# Editing a minibinder against bacterioferritin-associated ferredoxin

The surface in question was a stretch of helices and adjoining loops on bacterioferritin-associated ferredoxin from Nocardioidaceae, where hydrophobic side chains lay among charged groups and exposed backbone. A 94-residue minibinder covered it, mainly with its first two helices.

Target sequence: MIVCQCRVVTDRDVDAALADGARTVSAICRSTGAAQDCGACIFSVKKLVTQHLEHECSHLVADGAAS

Starting binder sequence: SPAMAEPVRWIRLQLEEMDPMIEETVRADAARRMAATSSGAERRRIARAAERRIRTMKRFMRRSFKRDVRPIARMVRRAGLRRMAREIDRVLAQ

Predicted starting complex, target first:
């Protein structure tokens, strides 16, 4: 899915940046080029980043419950 | 994973870095628009509009981020991780 139309940044590009160690909206925008032109894409990147954190936390909770 | 060991730090970094990123992005766009006009009055109007946009974006982003993080705090609390949940709440209260 395209997250930033102006720079043609996809959710896969954002996910790759997260996998490479970017942890903040600012770091992801710098590495992918998202939000550099229009600013509105910051909100879309923020949503993906918070979804990533929620996913990571769900594994922490599940691991604790399972063991 | 190291990322999971510090969710409170991760949340704090987001809040700390968001405002400067918004400022930098909006001001860079405004600077490009000002460079494209020959009118001093128009450049001043662009600059004032950019500052209003920054204030609006900061307010909305802060509210939106806190709204998105609260379910995470609830999940962590239900799992019995009380210290972590309290620290998230403390960071979000700032």

All structures and binding effects here were computed rather than measured, and they may be mistaken. Each trial edited the incumbent, the best binder up to that point, and was compared with it. Edits always refer to binder positions.

Trial 1. Carrying L13R+D68Q+I72L, the binder was predicted to bind far worse than the starting design. On its second helix, D68 had formed a salt bridge with target K46, and I72 had rested against target L53, E54 and C57, while L13 on the first helix only grazed the surface. The variant could not be placed reliably. Losing the negative charge was a plausible cause, though the three edits could not be separated.

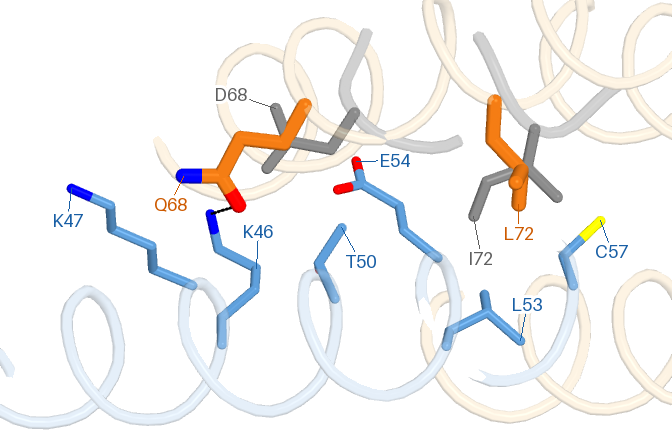
I72L and D68Q near target K46, T50, L53 and C57, with old side chains in gray, new ones in orange and target residues in blue. Here and below, any dashes link polar atoms that lie close in one sampled model; the text follows the consensus of the predictions, so the two can differ.

Trial 2. Assessed with S64E+D68W+A79I, the binder fell far short of the incumbent in predicted binding. Binder S64 and D68 had both held target K46, by a hydrogen bond and a salt bridge respectively, and binder A79 had met target V61. No dependable pose emerged. All three replacements were larger, so crowding may have compounded the disruption around the lysine.

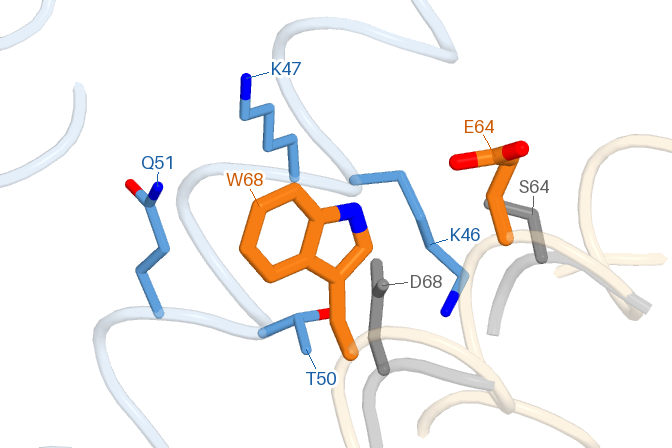
D68W and S64E beside target K46, K47, T50 and Q51.

Trial 3. Here is what M61L did: it left predicted affinity about the same. Like methionine, leucine on the second helix nestled against target I42, F43 and K46, suggesting that either hydrophobic shape suited this patch. Binder M75 lost touch with target V61, and the edit was not kept.

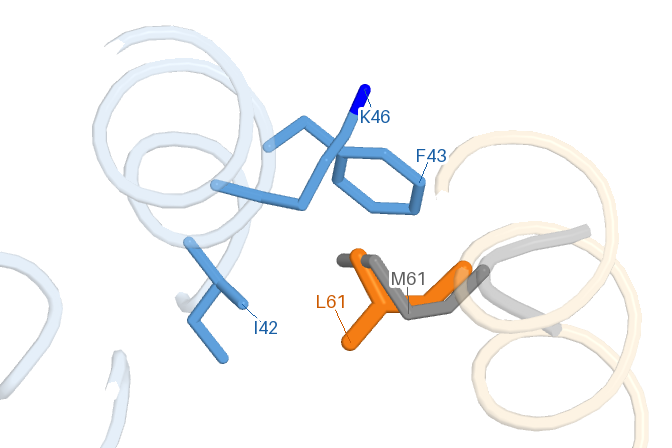
M61L with target I42, F43 and K46.

Trial 4. What S64M did to predicted binding was weaken it. The serine hydroxyl had hydrogen-bonded to target K46, a job that a longer, nonpolar methionine is poorly equipped for. That loss probably mattered, although the variant's position on the target was too uncertain to inspect.

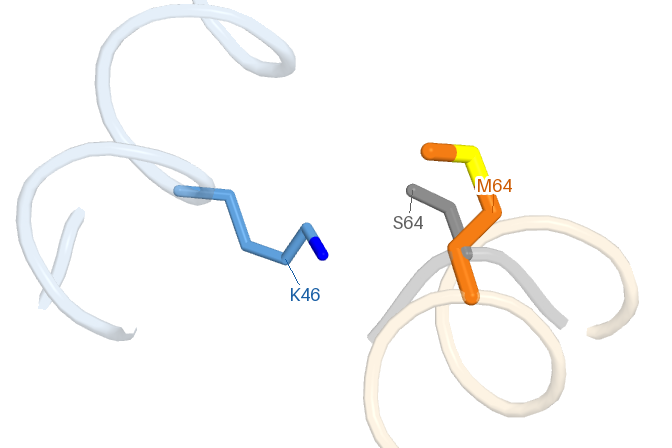
S64M next to target K46.

Trial 5. M61I was expected to leave binding roughly as it was. Isoleucine kept target F43 and K46 but no longer reached I42. Elsewhere, binder T25 also left target I42 and binder R32 lost its bond to target Q36, while binder P7 picked up target L60. With no clear net benefit, the incumbent stayed.

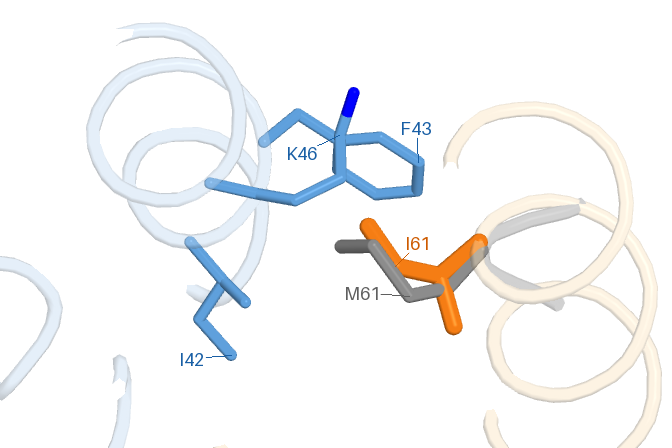
M61I with target I42, F43 and K46.

Trial 6. When I72V was modeled, the stability of the complex was essentially unaffected. Valine, a carbon smaller, still covered target L53, E54 and C57, so the extra bulk of isoleucine appeared dispensable. The edit was not carried forward.

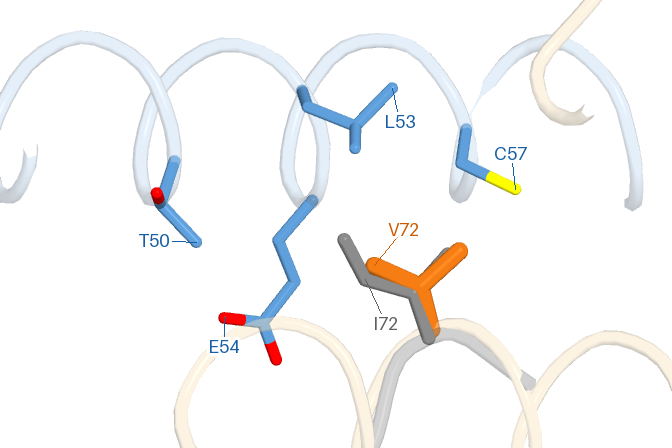
I72V among target T50, L53, E54 and C57.

Trial 7. Carrying D29Y, the binder was predicted to bind much like the incumbent. The aspartate on its first helix had only brushed target D37, whereas tyrosine lay against both D37 and C38 in that loop. The added contact brought no evident advantage, and the edit was set aside.

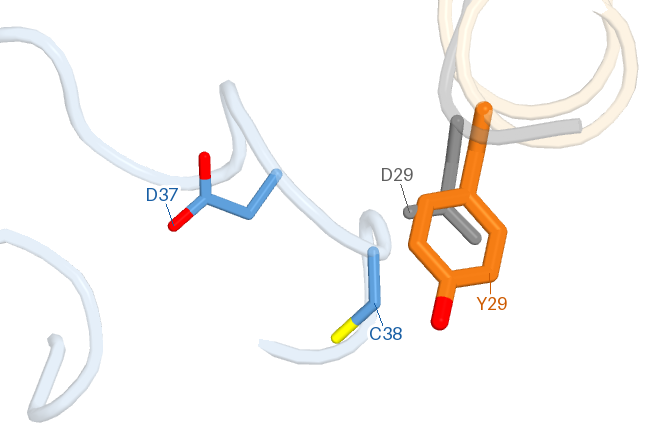
D29Y beside target D37 and C38.

Trial 8. Assessed with I11W+M57L+M61V, the binder underperformed the incumbent by a wide computed margin. Binder I11 had leaned on target L53, and both methionines on target F43. No trustworthy pose remained. Enlarging one hydrophobic side chain while shortening two others may have spoiled the fit, but no single edit could be blamed.

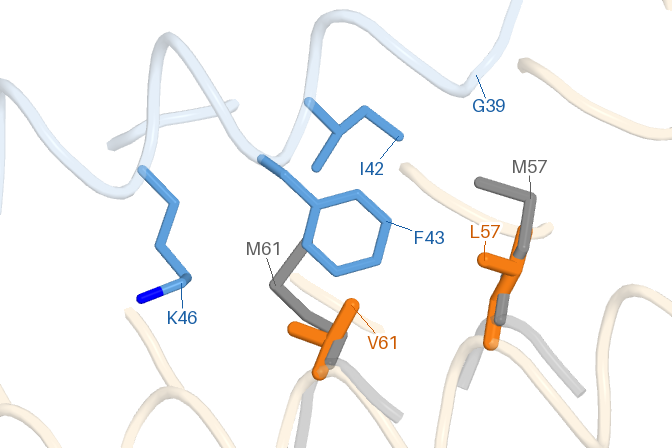
M61V and M57L near target G39, I42 and F43.

Trial 9. Here is what P7I+W10D+R32L did: it kept predicted affinity about level. Along the first helix, I7 settled against target E56 and C57. D10 gave up tryptophan's backbone hydrogen bond to target R23 and its contact with target V49, but formed a salt bridge with R23. L32 lost arginine's bonds to the backbone of target Q36 and D37. Gains and losses may have canceled, and the incumbent stood.

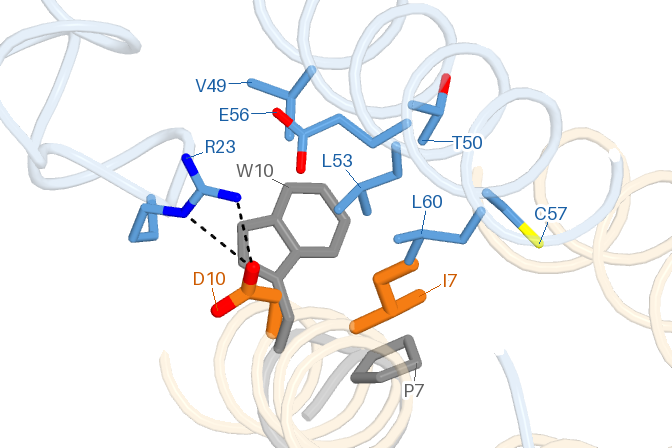
W10D and P7I with target R23, V49, L53, E56 and C57.

Trial 10. What E17N did to modeled binding was weaken it. Glutamate on the first helix had hydrogen-bonded to target T24 and lain against target S26. The variant had no reliable pose, but asparagine, shorter and uncharged, probably served these hydroxyl-bearing residues less well.

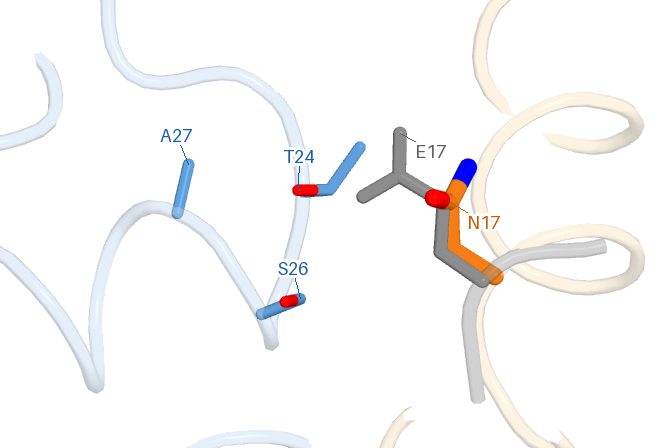
E17N near target T24, S26 and A27.

Trial 11. E17L+F60L+F65R was expected to weaken binding. It removed the group that bonded to target T24, along with aromatic rings resting on target F43 and K46. The new arginine might also have repelled that lysine, though without a credible pose the cause remained open.

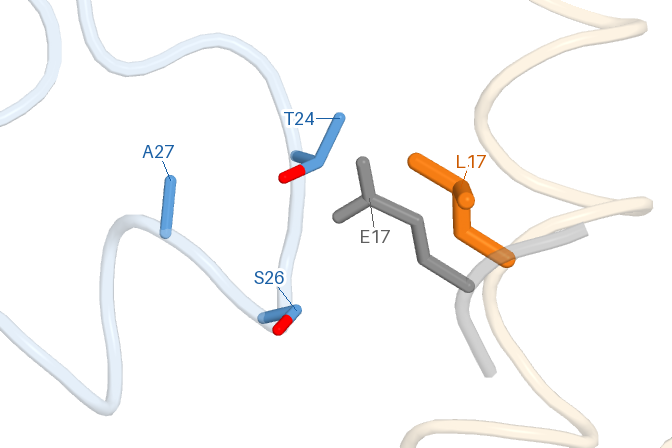
E17L near target T24, S26 and A27.

Trial 12. When M57K was modeled, the complex was destabilized. Methionine on the second helix had sat against the ring of target F43, and the lysine variant found no well-defined placement. The likely difficulty was bringing a charge that prefers water onto a hydrophobic patch.

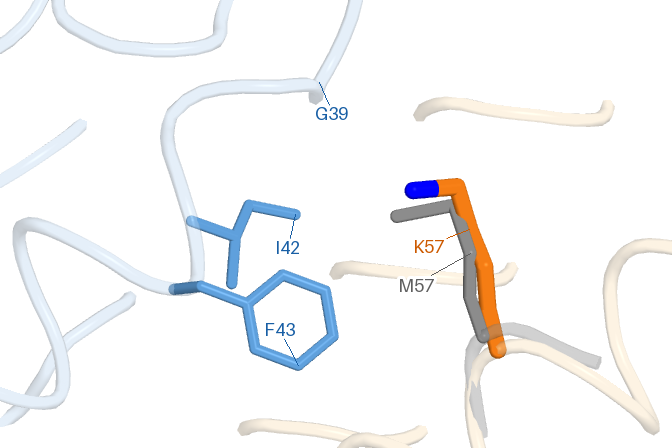
M57K beside target G39, I42 and F43.

Trial 13. Carrying Q14N, the binder was predicted to bind far better, and it became the incumbent. Asparagine on the first helix kept glutamine's hydrogen bonds to the backbone of target R23 and V25, and its contact with target T24. A shorter, less flexible amide may have made those bonds at a lower cost in freedom of motion. Elsewhere, binder D68 gained a hydrogen bond to target T50 and binder P7 met target L60, while binder W10 and T25 shed contacts. These shifts alone did not explain so large a gain.

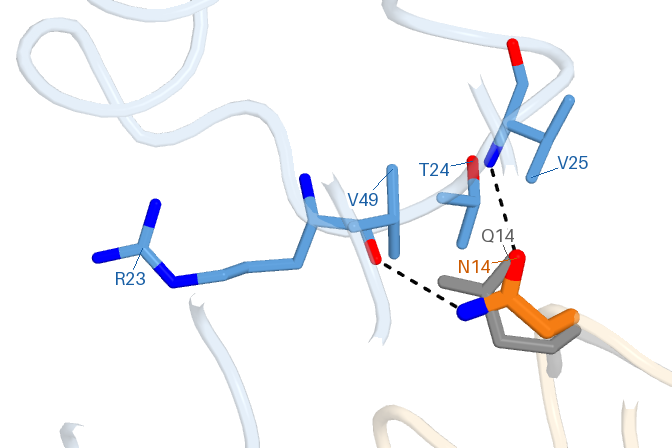
Q14N with target R23, T24, V25 and V49.

Trial 14. Assessed with M75Q, the binder performed much like the new incumbent in the prediction. Methionine on the second helix had touched target C57 and S58. Glutamine stayed against S58 and hydrogen-bonded to the backbone of target E54 and S58, but binder D68 lost its bond to target T50. The exchange looked even and was not kept.

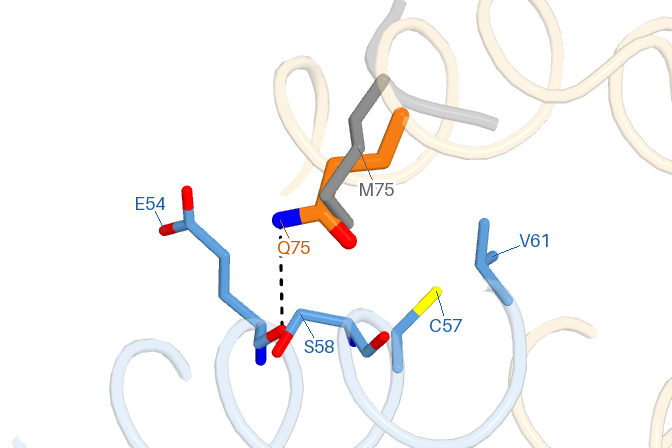
M75Q among target E54, C57, S58 and V61.

Trial 15. Here is what I11S+F65M+M84S did: it lowered predicted affinity. Binder M65 retained phenylalanine's contacts with target K46 and T50, and the other two positions had hardly engaged the target. However, binder E17 lost its hold on target T24 and S26. Replacing hydrophobic residues with serine may have altered how the binder's helices sat together.

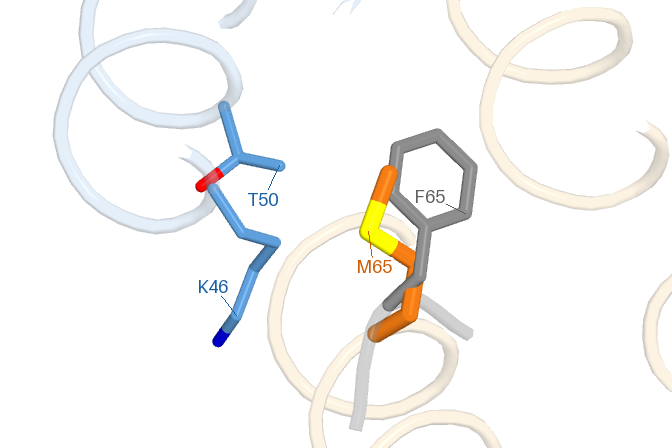
F65M beside target K46 and T50.

Trial 16. What I22L+R53L+S64P did to predicted binding was weaken it greatly. Binder positions 22 and 53 lost only marginal contacts, but proline gave up serine's hydrogen bond to target K46, and nearby binder F65 and D68 lost interactions with target T50. Proline could have distorted the second helix, although its effect was not isolated.

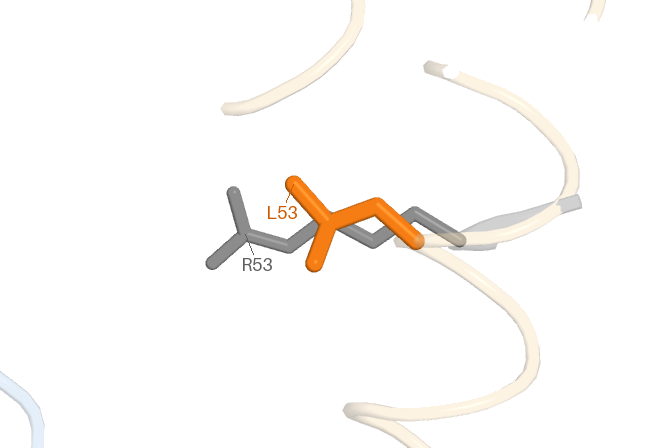
R53L, with the old binder overlaid on the new pose and no target residue near enough to draw.

Trial 17. N14S was expected to weaken binding. Where asparagine had bonded to the backbone of target R23 and V25, serine scarcely reached them, and binder W10 also slipped off target L53. Shortening apparently helped at this position only while the side chain could still make those hydrogen bonds.

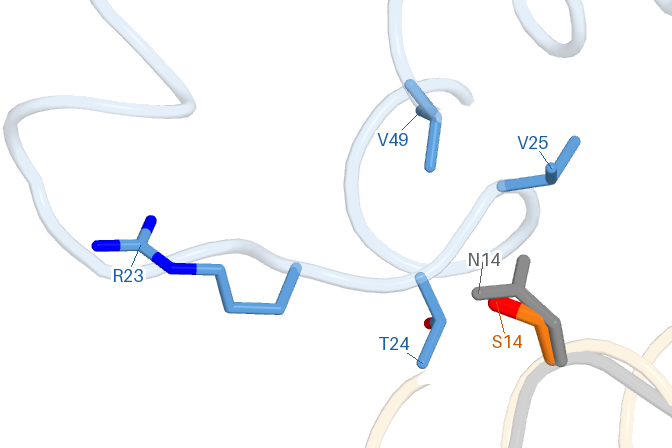
N14S with target R23, T24, V25 and V49.

Trial 18. When M21F+T25M+M61L was modeled, the complex was stabilized, and this variant became the incumbent. On the first helix, F21 kept target S26 and I42 and traded V25 for C29 and R30. Binder M25 lay against target A35 and Q36, which threonine had only skimmed, and binder E17 gained a hydrogen bond to target S26. Binder L61 kept methionine's partners. Since M61L alone had been neutral in an earlier background, the benefit probably came from the larger side chains at 21, 25 or both.

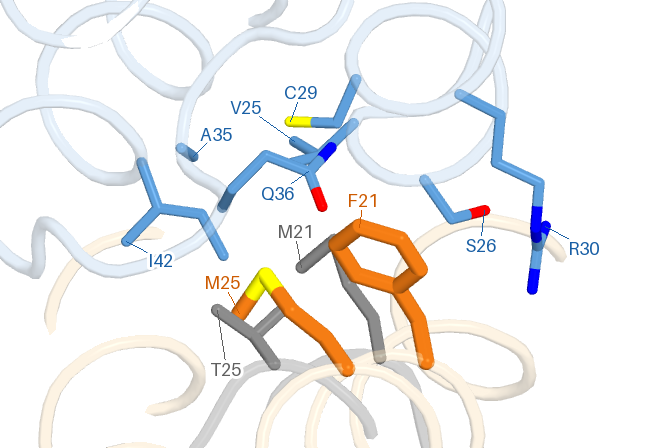
M21F and T25M near target S26, C29, R30, A35, Q36 and I42.

Trial 19. Carrying N14Q+L61Y+A79V, the binder was predicted to bind far worse than the incumbent. All three positions kept their partners, and binder V79 added target A65. Elsewhere, binder F21, M25 and D68 lost their links to target I42, Q36 and K47, respectively. Restoring glutamine probably hurt, given trial 13, but the bulkier tyrosine and valine may have contributed.

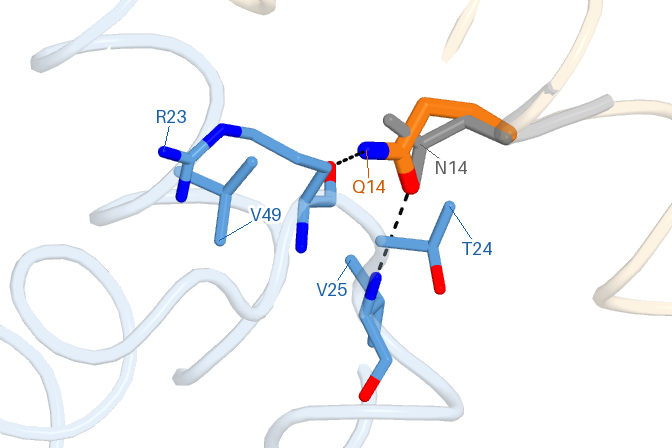
N14Q with target R23, T24, V25 and V49.

The best design overall came from trial 18 and carried Q14N+M21F+T25M+M61L. It ranked far above the start in predicted binding, with a confidently modeled interface.

Final binder sequence: SPAMAEPVRWIRLNLEEMDPFIEEMVRADAARRMAATSSGAERRRIARAAERRIRTMKRFLRRSFKRDVRPIARMVRRAGLRRMAREIDRVLAQ

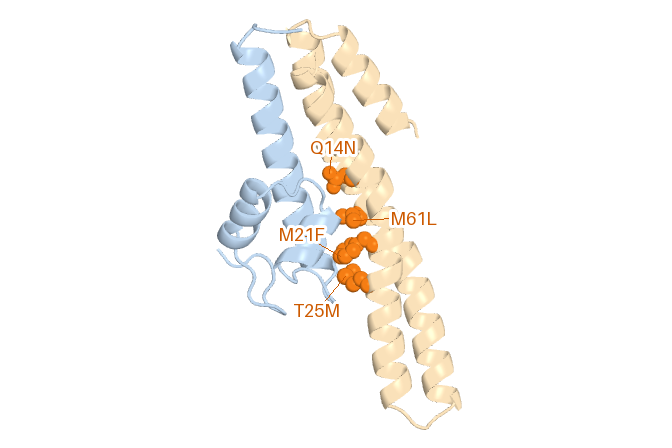
The whole final complex, with the target in pale blue, the binder in pale orange and side chains that differ from the start as orange spheres.

On the binder's first helix, the predictions favored polar side chains of a particular reach: asparagine at 14 for the backbone of target R23 and V25, and glutamate at 17 for target T24 and S26. Beside them, phenylalanine at 21 and methionine at 25, tested together, spread the packing toward target C29, R30, A35 and Q36.

On the second helix, they favored hydrophobic residues at 57, 60 and 61 around target G39, I42 and F43, with methionine, leucine or isoleucine acceptable at 61. Target K46 was best served by binder S64, F65 and D68, which offered a small hydroxyl, a ring and a negative charge. Binder position 72 accepted valine, and 75 a polar glutamine.

The predictions argued against glutamine or serine at binder position 14, asparagine at 17, lysine at 57 and methionine at 64, and against every tested combination that replaced S64 or D68. Extra contact alone, as with tyrosine at 29, was not enough: they favored added packing that left the polar anchors on both helices intact.